The starting design was an antibody Fv directed at adenine phosphoribosyltransferase from a protostome. It sat mainly on the enzyme's loops, with the heavy-chain CDR-H3 making most of the contacts and the light chain supporting the edge.

Target sequence: MDKTDKLRILKNAIRSYPDFPEPGIIFRDIFGAFHDIVALKALRDLIVGHSLLLEIDLVVGLDSRGFLLGPMICMELNKPFLPIRKEGKLPGKVTQQKYSLEYGEAIFELQTEFINKGTRVLVVDDLLATGGSMAAAIQLLQSVDANVVECLVIMELTLLKGRDKLSVPVHSFIQYDD

Starting Fv: VH: QVQLQESGPGLVKPSETLSLTCTVSGGSISDGGYFWGWIRQPPGKGLEWIGSIFAGRITTYNPSLKSRVTISVDTSKNQFSLKMNSMTAADTAVYYCARRGELDFSGYYKSGLGAFLYWGQGTLVTVSS VL: QSALTQPPSVSGAPGQRVAISCTGSSANIGRGNYVHWYQQLPRTAPKLLIYGDDERPSGVPDRFSGSQSGTSASLVITGLQPEDEADYFCQSWDSSLKAAVFGTGTKVTVL

Predicted starting complex, target first:
Amino acid sequence: MDKTDKLRILKNAIRSYPDFPEPGIIFRDIFGAFHDIVALKALRDLIVGHSLLLEIDLVVGLDSRGFLLGPMICMELNKPFLPIRKEGKLPGKVTQQKYSLEYGEAIFELQTEFINKGTRVLVVDDLLATGGSMAAAIQLLQSVDANVVECLVIMELTLLKGRDKLSVPVHSFIQYDD
Amino acid sequence: QVQLQESGPGLVKPSETLSLTCTVSGGSISDGGYFWGWIRQPPGKGLEWIGSIFAGRITTYNPSLKSRVTISVDTSKNQFSLKMNSMTAADTAVYYCARRGELDFSGYYKSGLGAFLYWGQGTLVTVSS
Amino acid sequence: QSALTQPPSVSGAPGQRVAISCTGSSANIGRGNYVHWYQQLPRTAPKLLIYGDDERPSGVPDRFSGSQSGTSASLVITGLQPEDEADYFCQSWDSSLKAAVFGTGTKVTVL
């Protein structure tokens, strides 16, 4: 089964829900692929195959769906996983990154014990939409002198131009422009 | 800080078309993830949401007004506009443009629109001969 | 037949507590849709006061608080001050009407 077949299987398994979470939005549900073992294996093969082309020391997943993807890569590359979480959800010594929301501020956290200067990081999540959370994650990793090699997402909502906010390369397997 | 300013005629004749423009400064209308909306308030009465545009292309309208409303964007001028056909005296109101907060794509929780934080000053539109 | 109903007015003396109810239905607040609150001074645009049921934007004093239960929401003002005299509106999404809906409005009078 080649890469094109795996992409087709994955895309067909992703379910689309119009008018969710809000009217006019089409929600793309990655869990359709998780419910279909053939699609889930295709997903694994695609993200592992791409990640093998990179020189990665650490896989970082964003809260929470990145946590489902990161370990799949880690197990095949023999590399560790580290989560980025919302404020107050990580134990131990953390570093924080504030980012502006329209109504206030939000904070991401990262455990500092597990990352060194120059660490080559692959950041993963299921979806790139507006890019705000991913931009904050990159800034957080850069604040501890990590080298973010790439952001890897399964789906990209290209209409929202989230890629334009990001200072590092982005790879997406499936692009939606609607 | 984002600022919004309505412009357009203060007087419209019955059956004619209202055209209003909202000029955005301190931010870009091309920024994805925000809803740019129009809300009106008849004198001495409450607020009525007219509609919104998301990502320059996705429009959502109040169904009670949908047949005569169009919202559009001009990215080169950093503006969005309201066109409302077939105006009547009942459409006399203060018209506000506003920006609704960023959509939370990570949430599986509540369904609903975010709040409108940035509002224009409002412009009175009177429908009279 | 407003989708969100508020009392027309409430009043209190300076320093007192007032509460403003916002009564909805299973199509809006009762579905779990967020409730937002706006303050409107005379001849001014509405100002966001509470978002997401109970969150305050930057610059809003902590004497303003919001809550939601069942099909209703409440805005509470403690330590009432003369500058709080204004109109107050709740707002939510109505999934049946497929529209953002605003409450009928409440005039707060400071005695």

Residues are numbered sequentially along each chain, not by an antibody convention. All structures, and all verdicts on whether binding rose, fell or held, came from computation rather than experiment.

Heavy-chain Phe54 and Phe105 lay against a hydrophobic patch that included the target's Ile25 and Leu160. Heavy-chain Arg99 and Arg100 formed salt bridges with target Glu102 and Glu22, respectively, and both chains gathered around target Tyr103. This design was the first template, and each mutant was compared with the template then current.

The first mutant combined heavy-chain Phe105Leu with light-chain Trp93Lys. The phenylalanine had packed against target Ile25, Leu127, Ala129, Leu157 and Leu160, and the tryptophan against target Pro23. Binding was predicted to stay about the same, so the template stood. The leucine settled against target Pro21, Phe27 and Leu127, while the lysine hydrogen-bonded to the Pro21 backbone. These new contacts may have offset the lost aromatic packing.

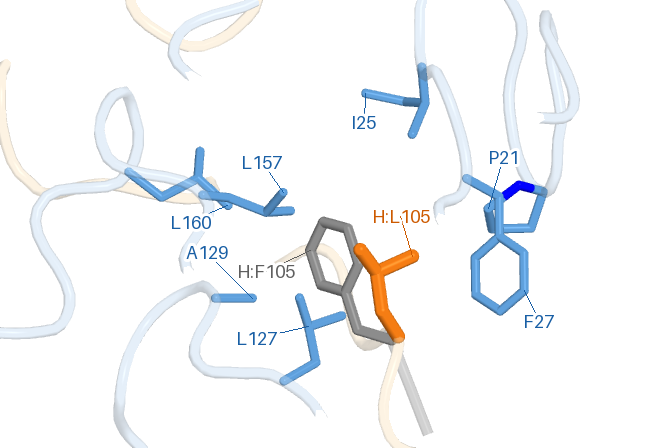
Heavy-chain Phe105Leu near target Pro21, Ile25, Phe27 and Leu127, with the old side chain gray, the new one orange and target residues blue. These views use one predicted model apiece and draw its polar contacts as dashes; a bond that most other predictions lack is treated as absent in the text.

Heavy-chain Glu102Leu and Phe105Lys replaced a glutamate hydrogen-bonded to target Thr130 and the ring on the hydrophobic patch. The pair was predicted to weaken binding greatly. No reliable pose emerged, though placing a charge among nonpolar side chains while removing a hydrogen bond would plausibly be costly.

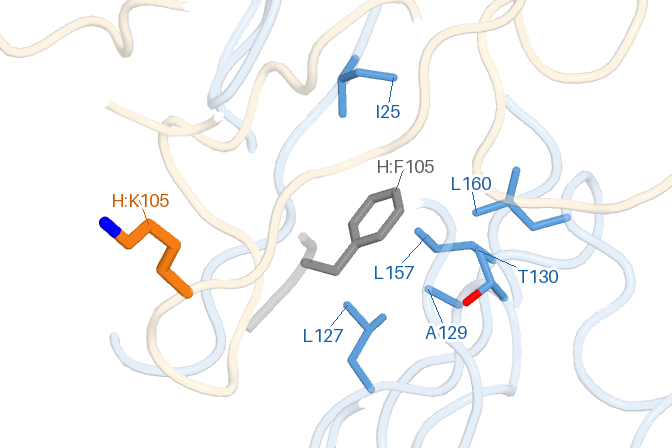
Heavy-chain Phe105Lys laid onto the template's pose, near target Ile25, Leu127 and Leu160.

The next mutant carried heavy-chain Phe54Ser and Tyr118Phe, at positions that had rested on target Ile25 and Leu160 and on target Glu102, respectively. Predicted binding diminished sharply, and the complex could not be modelled with confidence. Serine may have left the patch uncovered, but the lost tyrosine hydroxyl could also have mattered.

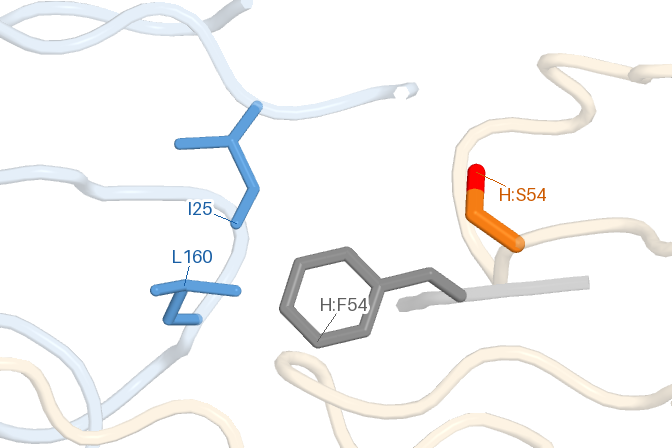
Heavy-chain Phe54Ser beside target Ile25 and Leu160.

Heavy-chain Phe54Tyr came with Arg57Gln and Ser111Val. Alongside the phenylalanine on the patch, the arginine had packed on target Leu159 and hydrogen-bonded to the target's Asp177 backbone; the serine had no stable contact. Together they were predicted to weaken binding severely, and the pose was uncertain. Both serine and tyrosine put a hydroxyl at position 54, hinting at a dislike of polarity there, although neither was tested alone.

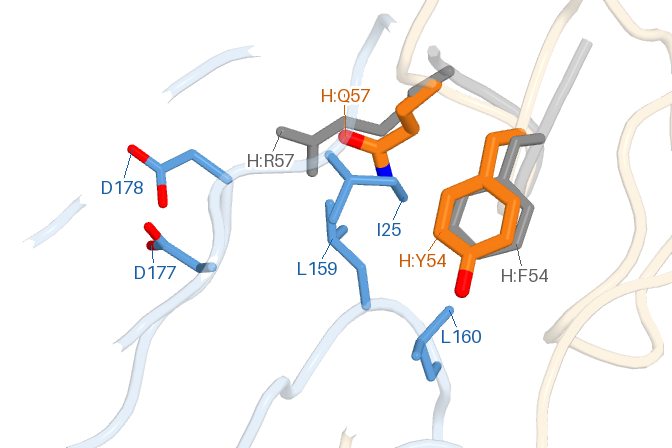
Heavy-chain Phe54Tyr and Arg57Gln near target Ile25, Leu159, Leu160 and Asp177.

Heavy-chain Gly101Lys was paired with light-chain Arg56Ile. The glycine's backbone had hydrogen-bonded to target Tyr103, which the arginine only grazed. This mutant was predicted to diminish binding. The lysine packed on Tyr103 without the hydrogen bond, the isoleucine made no lasting contact, and heavy-chain Tyr118 left target Glu102. A long side chain may have hindered the loop's close approach.

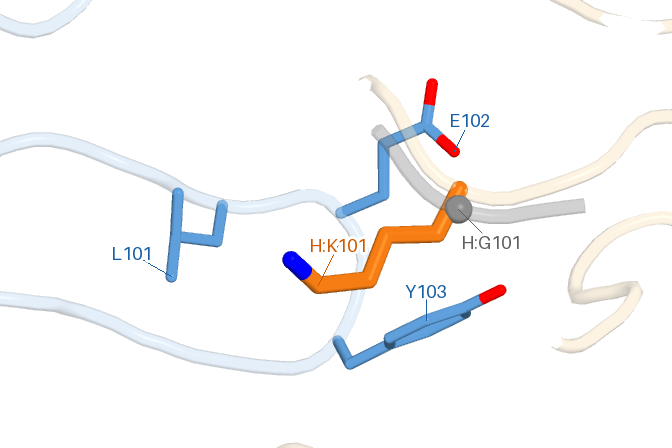
Heavy-chain Gly101Lys beside target Leu101, Glu102 and Tyr103.

Heavy-chain Tyr34Glu and Phe35Met were joined by light-chain Pro57Asp. The phenylalanine had packed on target Ile25, while the tyrosine and proline brushed target Glu102 and Tyr103, respectively. The prediction was for weaker binding. The methionine only skimmed target Pro23, and neither acid found a partner. CDR-H3 gained contacts elsewhere, but backbone hydrogen bonds to Tyr103 vanished, perhaps because negative charge near the target's Glu102 unsettled that loop.

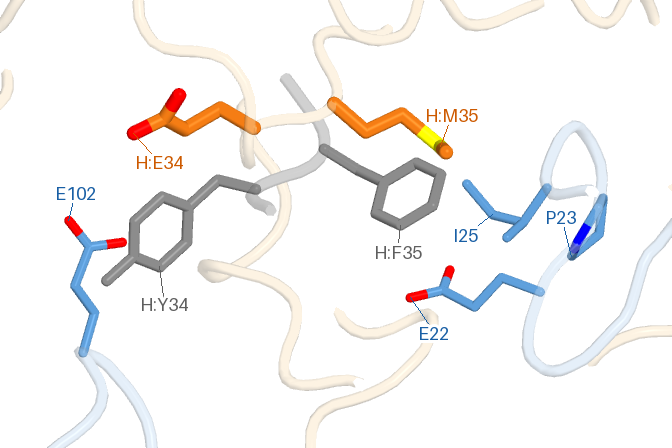
Heavy-chain Phe35Met and Tyr34Glu near target Pro23, Ile25 and Glu102.

Heavy-chain Leu103Trp and light-chain Trp93Gly altered residues lying on target Glu22 and Ile25 and on target Pro23, respectively. They were predicted to weaken binding. The new tryptophan touched target Pro21 and Ile25 but not Glu22, and the glycine held nothing. Gains elsewhere, including a salt bridge from light-chain Lys98 to target Asp19, apparently did not compensate.

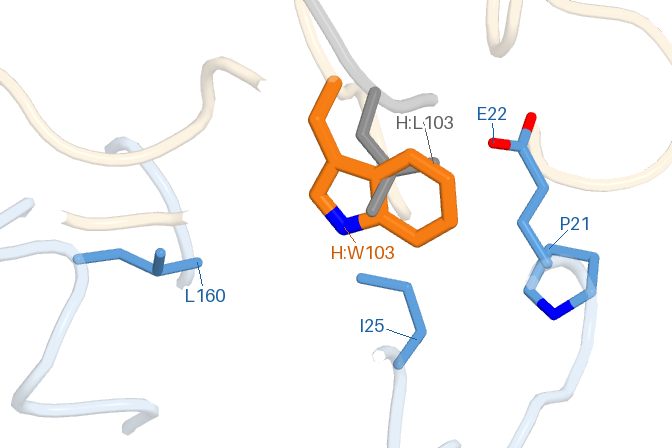
Heavy-chain Leu103Trp near target Pro21, Glu22 and Ile25.

Heavy-chain Phe105Leu returned, now with heavy-chain Tyr34Phe, again replacing the ring on the patch and the tyrosine that brushed target Glu102. Predicted binding was essentially unchanged, and the starting design remained the template. The leucine packed on target Pro21 and Leu127 and kept the backbone hydrogen bond to target Arg65, while the new phenylalanine made no steady contact. Position 105 thus seemed to tolerate a branched nonpolar side chain.

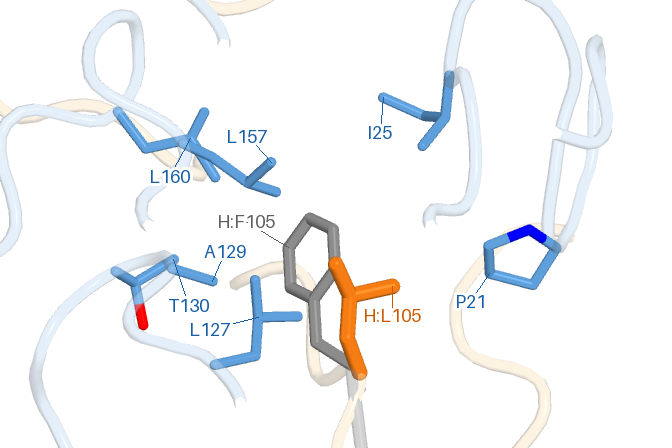
Heavy-chain Phe105Leu near target Pro21, Ile25 and Leu127.

Heavy-chain Leu103Thr and Tyr118Arg changed the residues packed against target Glu22 and Glu102, respectively, the leucine also touching target Ile25. The pair was predicted to strengthen binding and became the template. The threonine kept both packing contacts and added a hydrogen bond to Glu22, while the arginine formed a salt bridge with Glu102. Giving each carboxylate a polar partner probably outweighed the loss of some backbone hydrogen bonds, though the two contributions could not be separated.

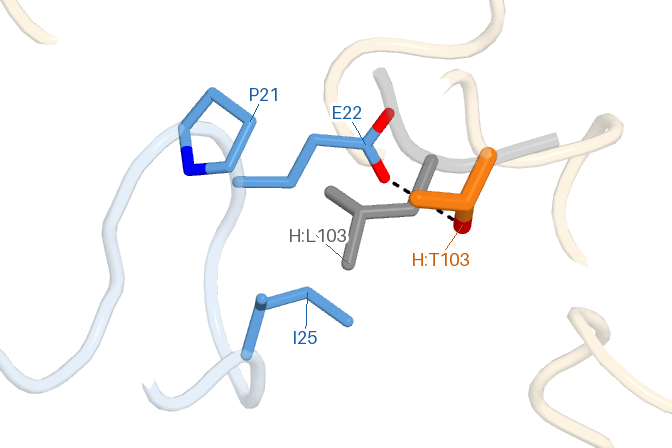
Heavy-chain Leu103Thr near target Pro21, Glu22 and Ile25.

On this template, heavy-chain Ala55Trp and Gly101Ser were combined with light-chain Trp93Arg. The alanine had packed on target Leu159, the glycine had grazed target Glu102 and Tyr103, and the tryptophan had covered target Asp19 and Pro23. A steep fall in binding was predicted. With no trustworthy pose, crowding at position 55 was only one possible cause.

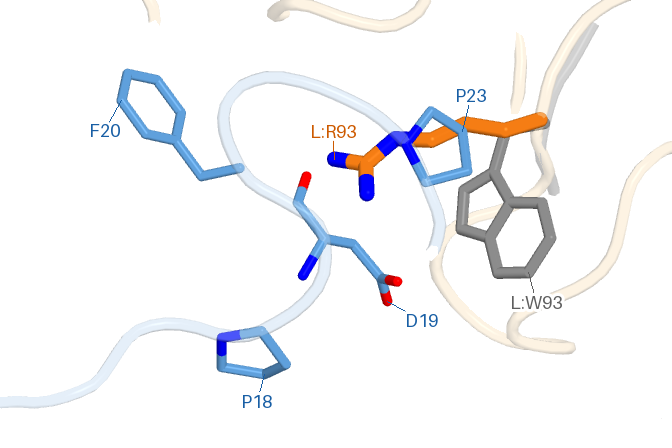
Light-chain Trp93Arg laid onto the template's pose, near target Asp19 and Pro23.

Heavy-chain Tyr109Gly and Leu113Ala accompanied light-chain Pro57Leu. The tyrosine had rested on target Ala106, the leucine's backbone had hydrogen-bonded to target Glu22, and the proline had no stable contact in this template. The mutant was predicted to boost binding, and all three replacements were carried forward. The glycine gave up its contact, the alanine kept the hydrogen bond, and the new leucine packed on target Tyr103 as light-chain Leu48 withdrew. Heavy-chain Ser111 gained a hydrogen bond to Glu22, and light-chain Lys98 a salt bridge to target Asp19. Smaller side chains may have let CDR-H3 settle, although the light-chain packing could equally have helped.

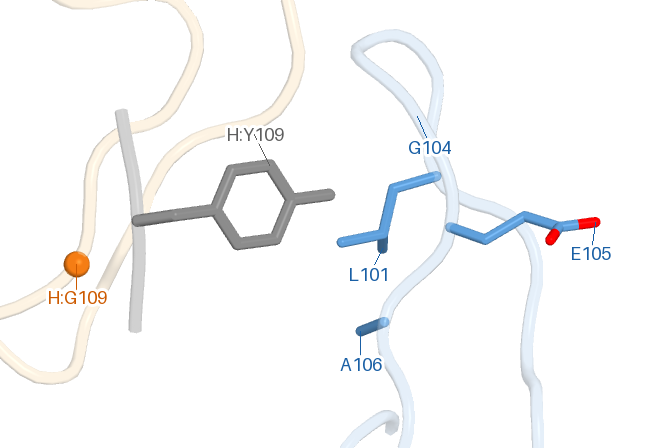
Heavy-chain Tyr109Gly near target Leu101, Glu105 and Ala106.

Heavy-chain Phe105Met and Gly114Arg followed. The phenylalanine had been touching target Ile25, Ala129, Thr130, Leu157 and Leu160, and the glycine had skimmed target Glu22 and Pro23. These replacements were predicted to diminish binding markedly. The methionine missed Thr130 and Leu157, and the arginine reached Glu22 and the target's Pro21 backbone, while heavy-chain Phe54 lost target Leu159. Since leucine had been tolerated at 105 with fewer contacts, added bulk at 114 may have shared the blame.

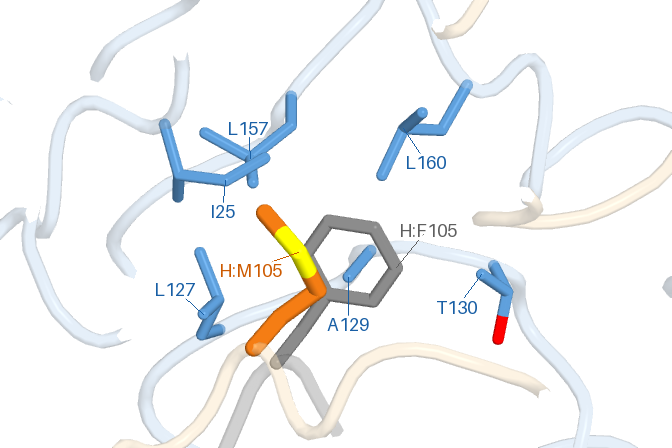
Heavy-chain Phe105Met near target Ile25, Ala129, Leu157 and Leu160.

Heavy-chain Tyr34Ile, Ala55Tyr and Phe105Tyr replaced residues that grazed target Glu102, packed on target Leu159 and covered the patch, respectively. Much weaker binding was predicted. The new side chains kept broadly similar contacts, but heavy-chain Phe54 lost target Ile25 and Leu159, and heavy-chain Arg57 lost its bond to the target's Asp177 backbone. A large ring at 55 may have displaced CDR-H2, consistent with the earlier tryptophan; a hydroxyl on the patch may also have been unwelcome.

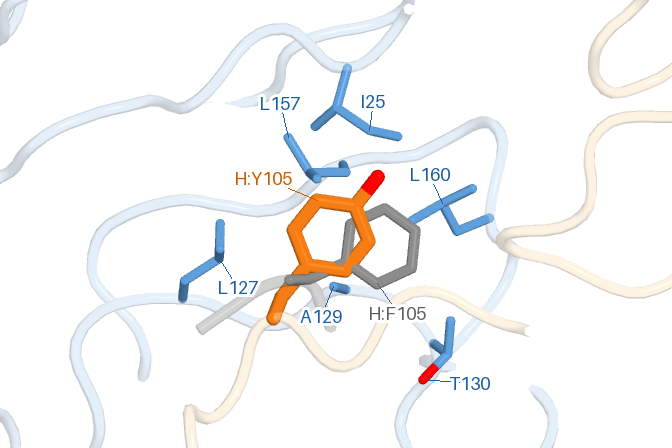
Heavy-chain Phe105Tyr near target Ile25, Leu127, Leu157 and Leu160.

Heavy-chain Gly32Thr, Phe35Ile and Gly114Trp made up another mutant. The phenylalanine had packed on target Gly24 and Ile25, while Gly32 brushed target Thr130 and Leu160, and Gly114 target Glu22 and Pro23. The combination was predicted to weaken binding substantially. The threonine packed on Leu160 and bonded to its backbone, and the tryptophan met Pro23, but the isoleucine only grazed Glu22 and heavy-chain Arg100 lost its bond to the Pro23 backbone. Losing the ring at 35 and enlarging 114, both features of earlier poorer mutants, possibly outweighed the gains.

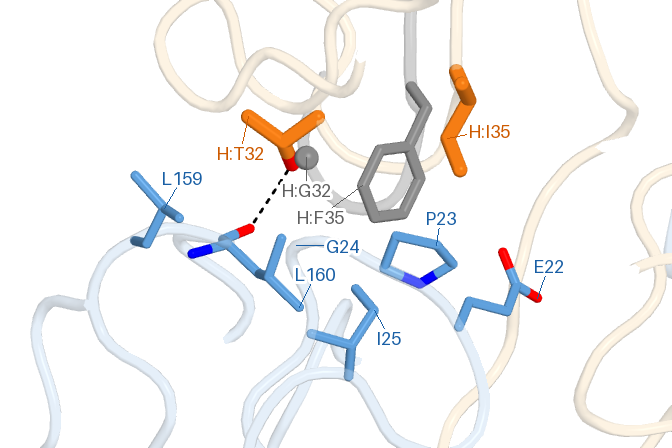
Heavy-chain Gly32Thr and Phe35Ile near target Glu22, Gly24, Ile25 and Leu160.

The best design therefore carried heavy-chain Leu103Thr, Tyr109Gly, Leu113Ala and Tyr118Arg with light-chain Pro57Leu. It was predicted to bind far more strongly than the start, with moderate confidence in the modelled interface, where the Arg118 salt bridge was no longer evident.

Final Fv: VH: QVQLQESGPGLVKPSETLSLTCTVSGGSISDGGYFWGWIRQPPGKGLEWIGSIFAGRITTYNPSLKSRVTISVDTSKNQFSLKMNSMTAADTAVYYCARRGETDFSGYGKSGAGAFLRWGQGTLVTVSS VL: QSALTQPPSVSGAPGQRVAISCTGSSANIGRGNYVHWYQQLPRTAPKLLIYGDDERLSGVPDRFSGSQSGTSASLVITGLQPEDEADYFCQSWDSSLKAAVFGTGTKVTVL

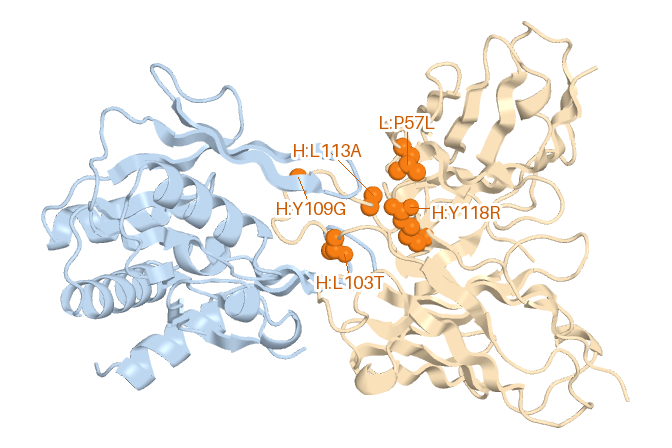
The whole final complex, with the target pale blue, the binder pale orange and side chains that differ from the start as orange spheres.

The predictions favored nonpolar cover for the target's patch around Ile25, Leu157 and Leu160, supplied by phenylalanines at heavy-chain 35, 54 and 105, with leucine tolerated at 105 in the starting design. They favored complementary partners for the target's acids: heavy-chain Arg100, Thr103 and Ser111 for Glu22, heavy-chain Arg99 for Glu102, and light-chain Lys98 for Asp19. Target Tyr103 was best served by packing from heavy-chain Leu117 and light-chain Tyr51 and Leu57. As far as combined replacements could show, the changes to avoid were polar or charged groups on the patch, extra acids near target Glu102, and larger side chains at heavy-chain 55, 101 and 114.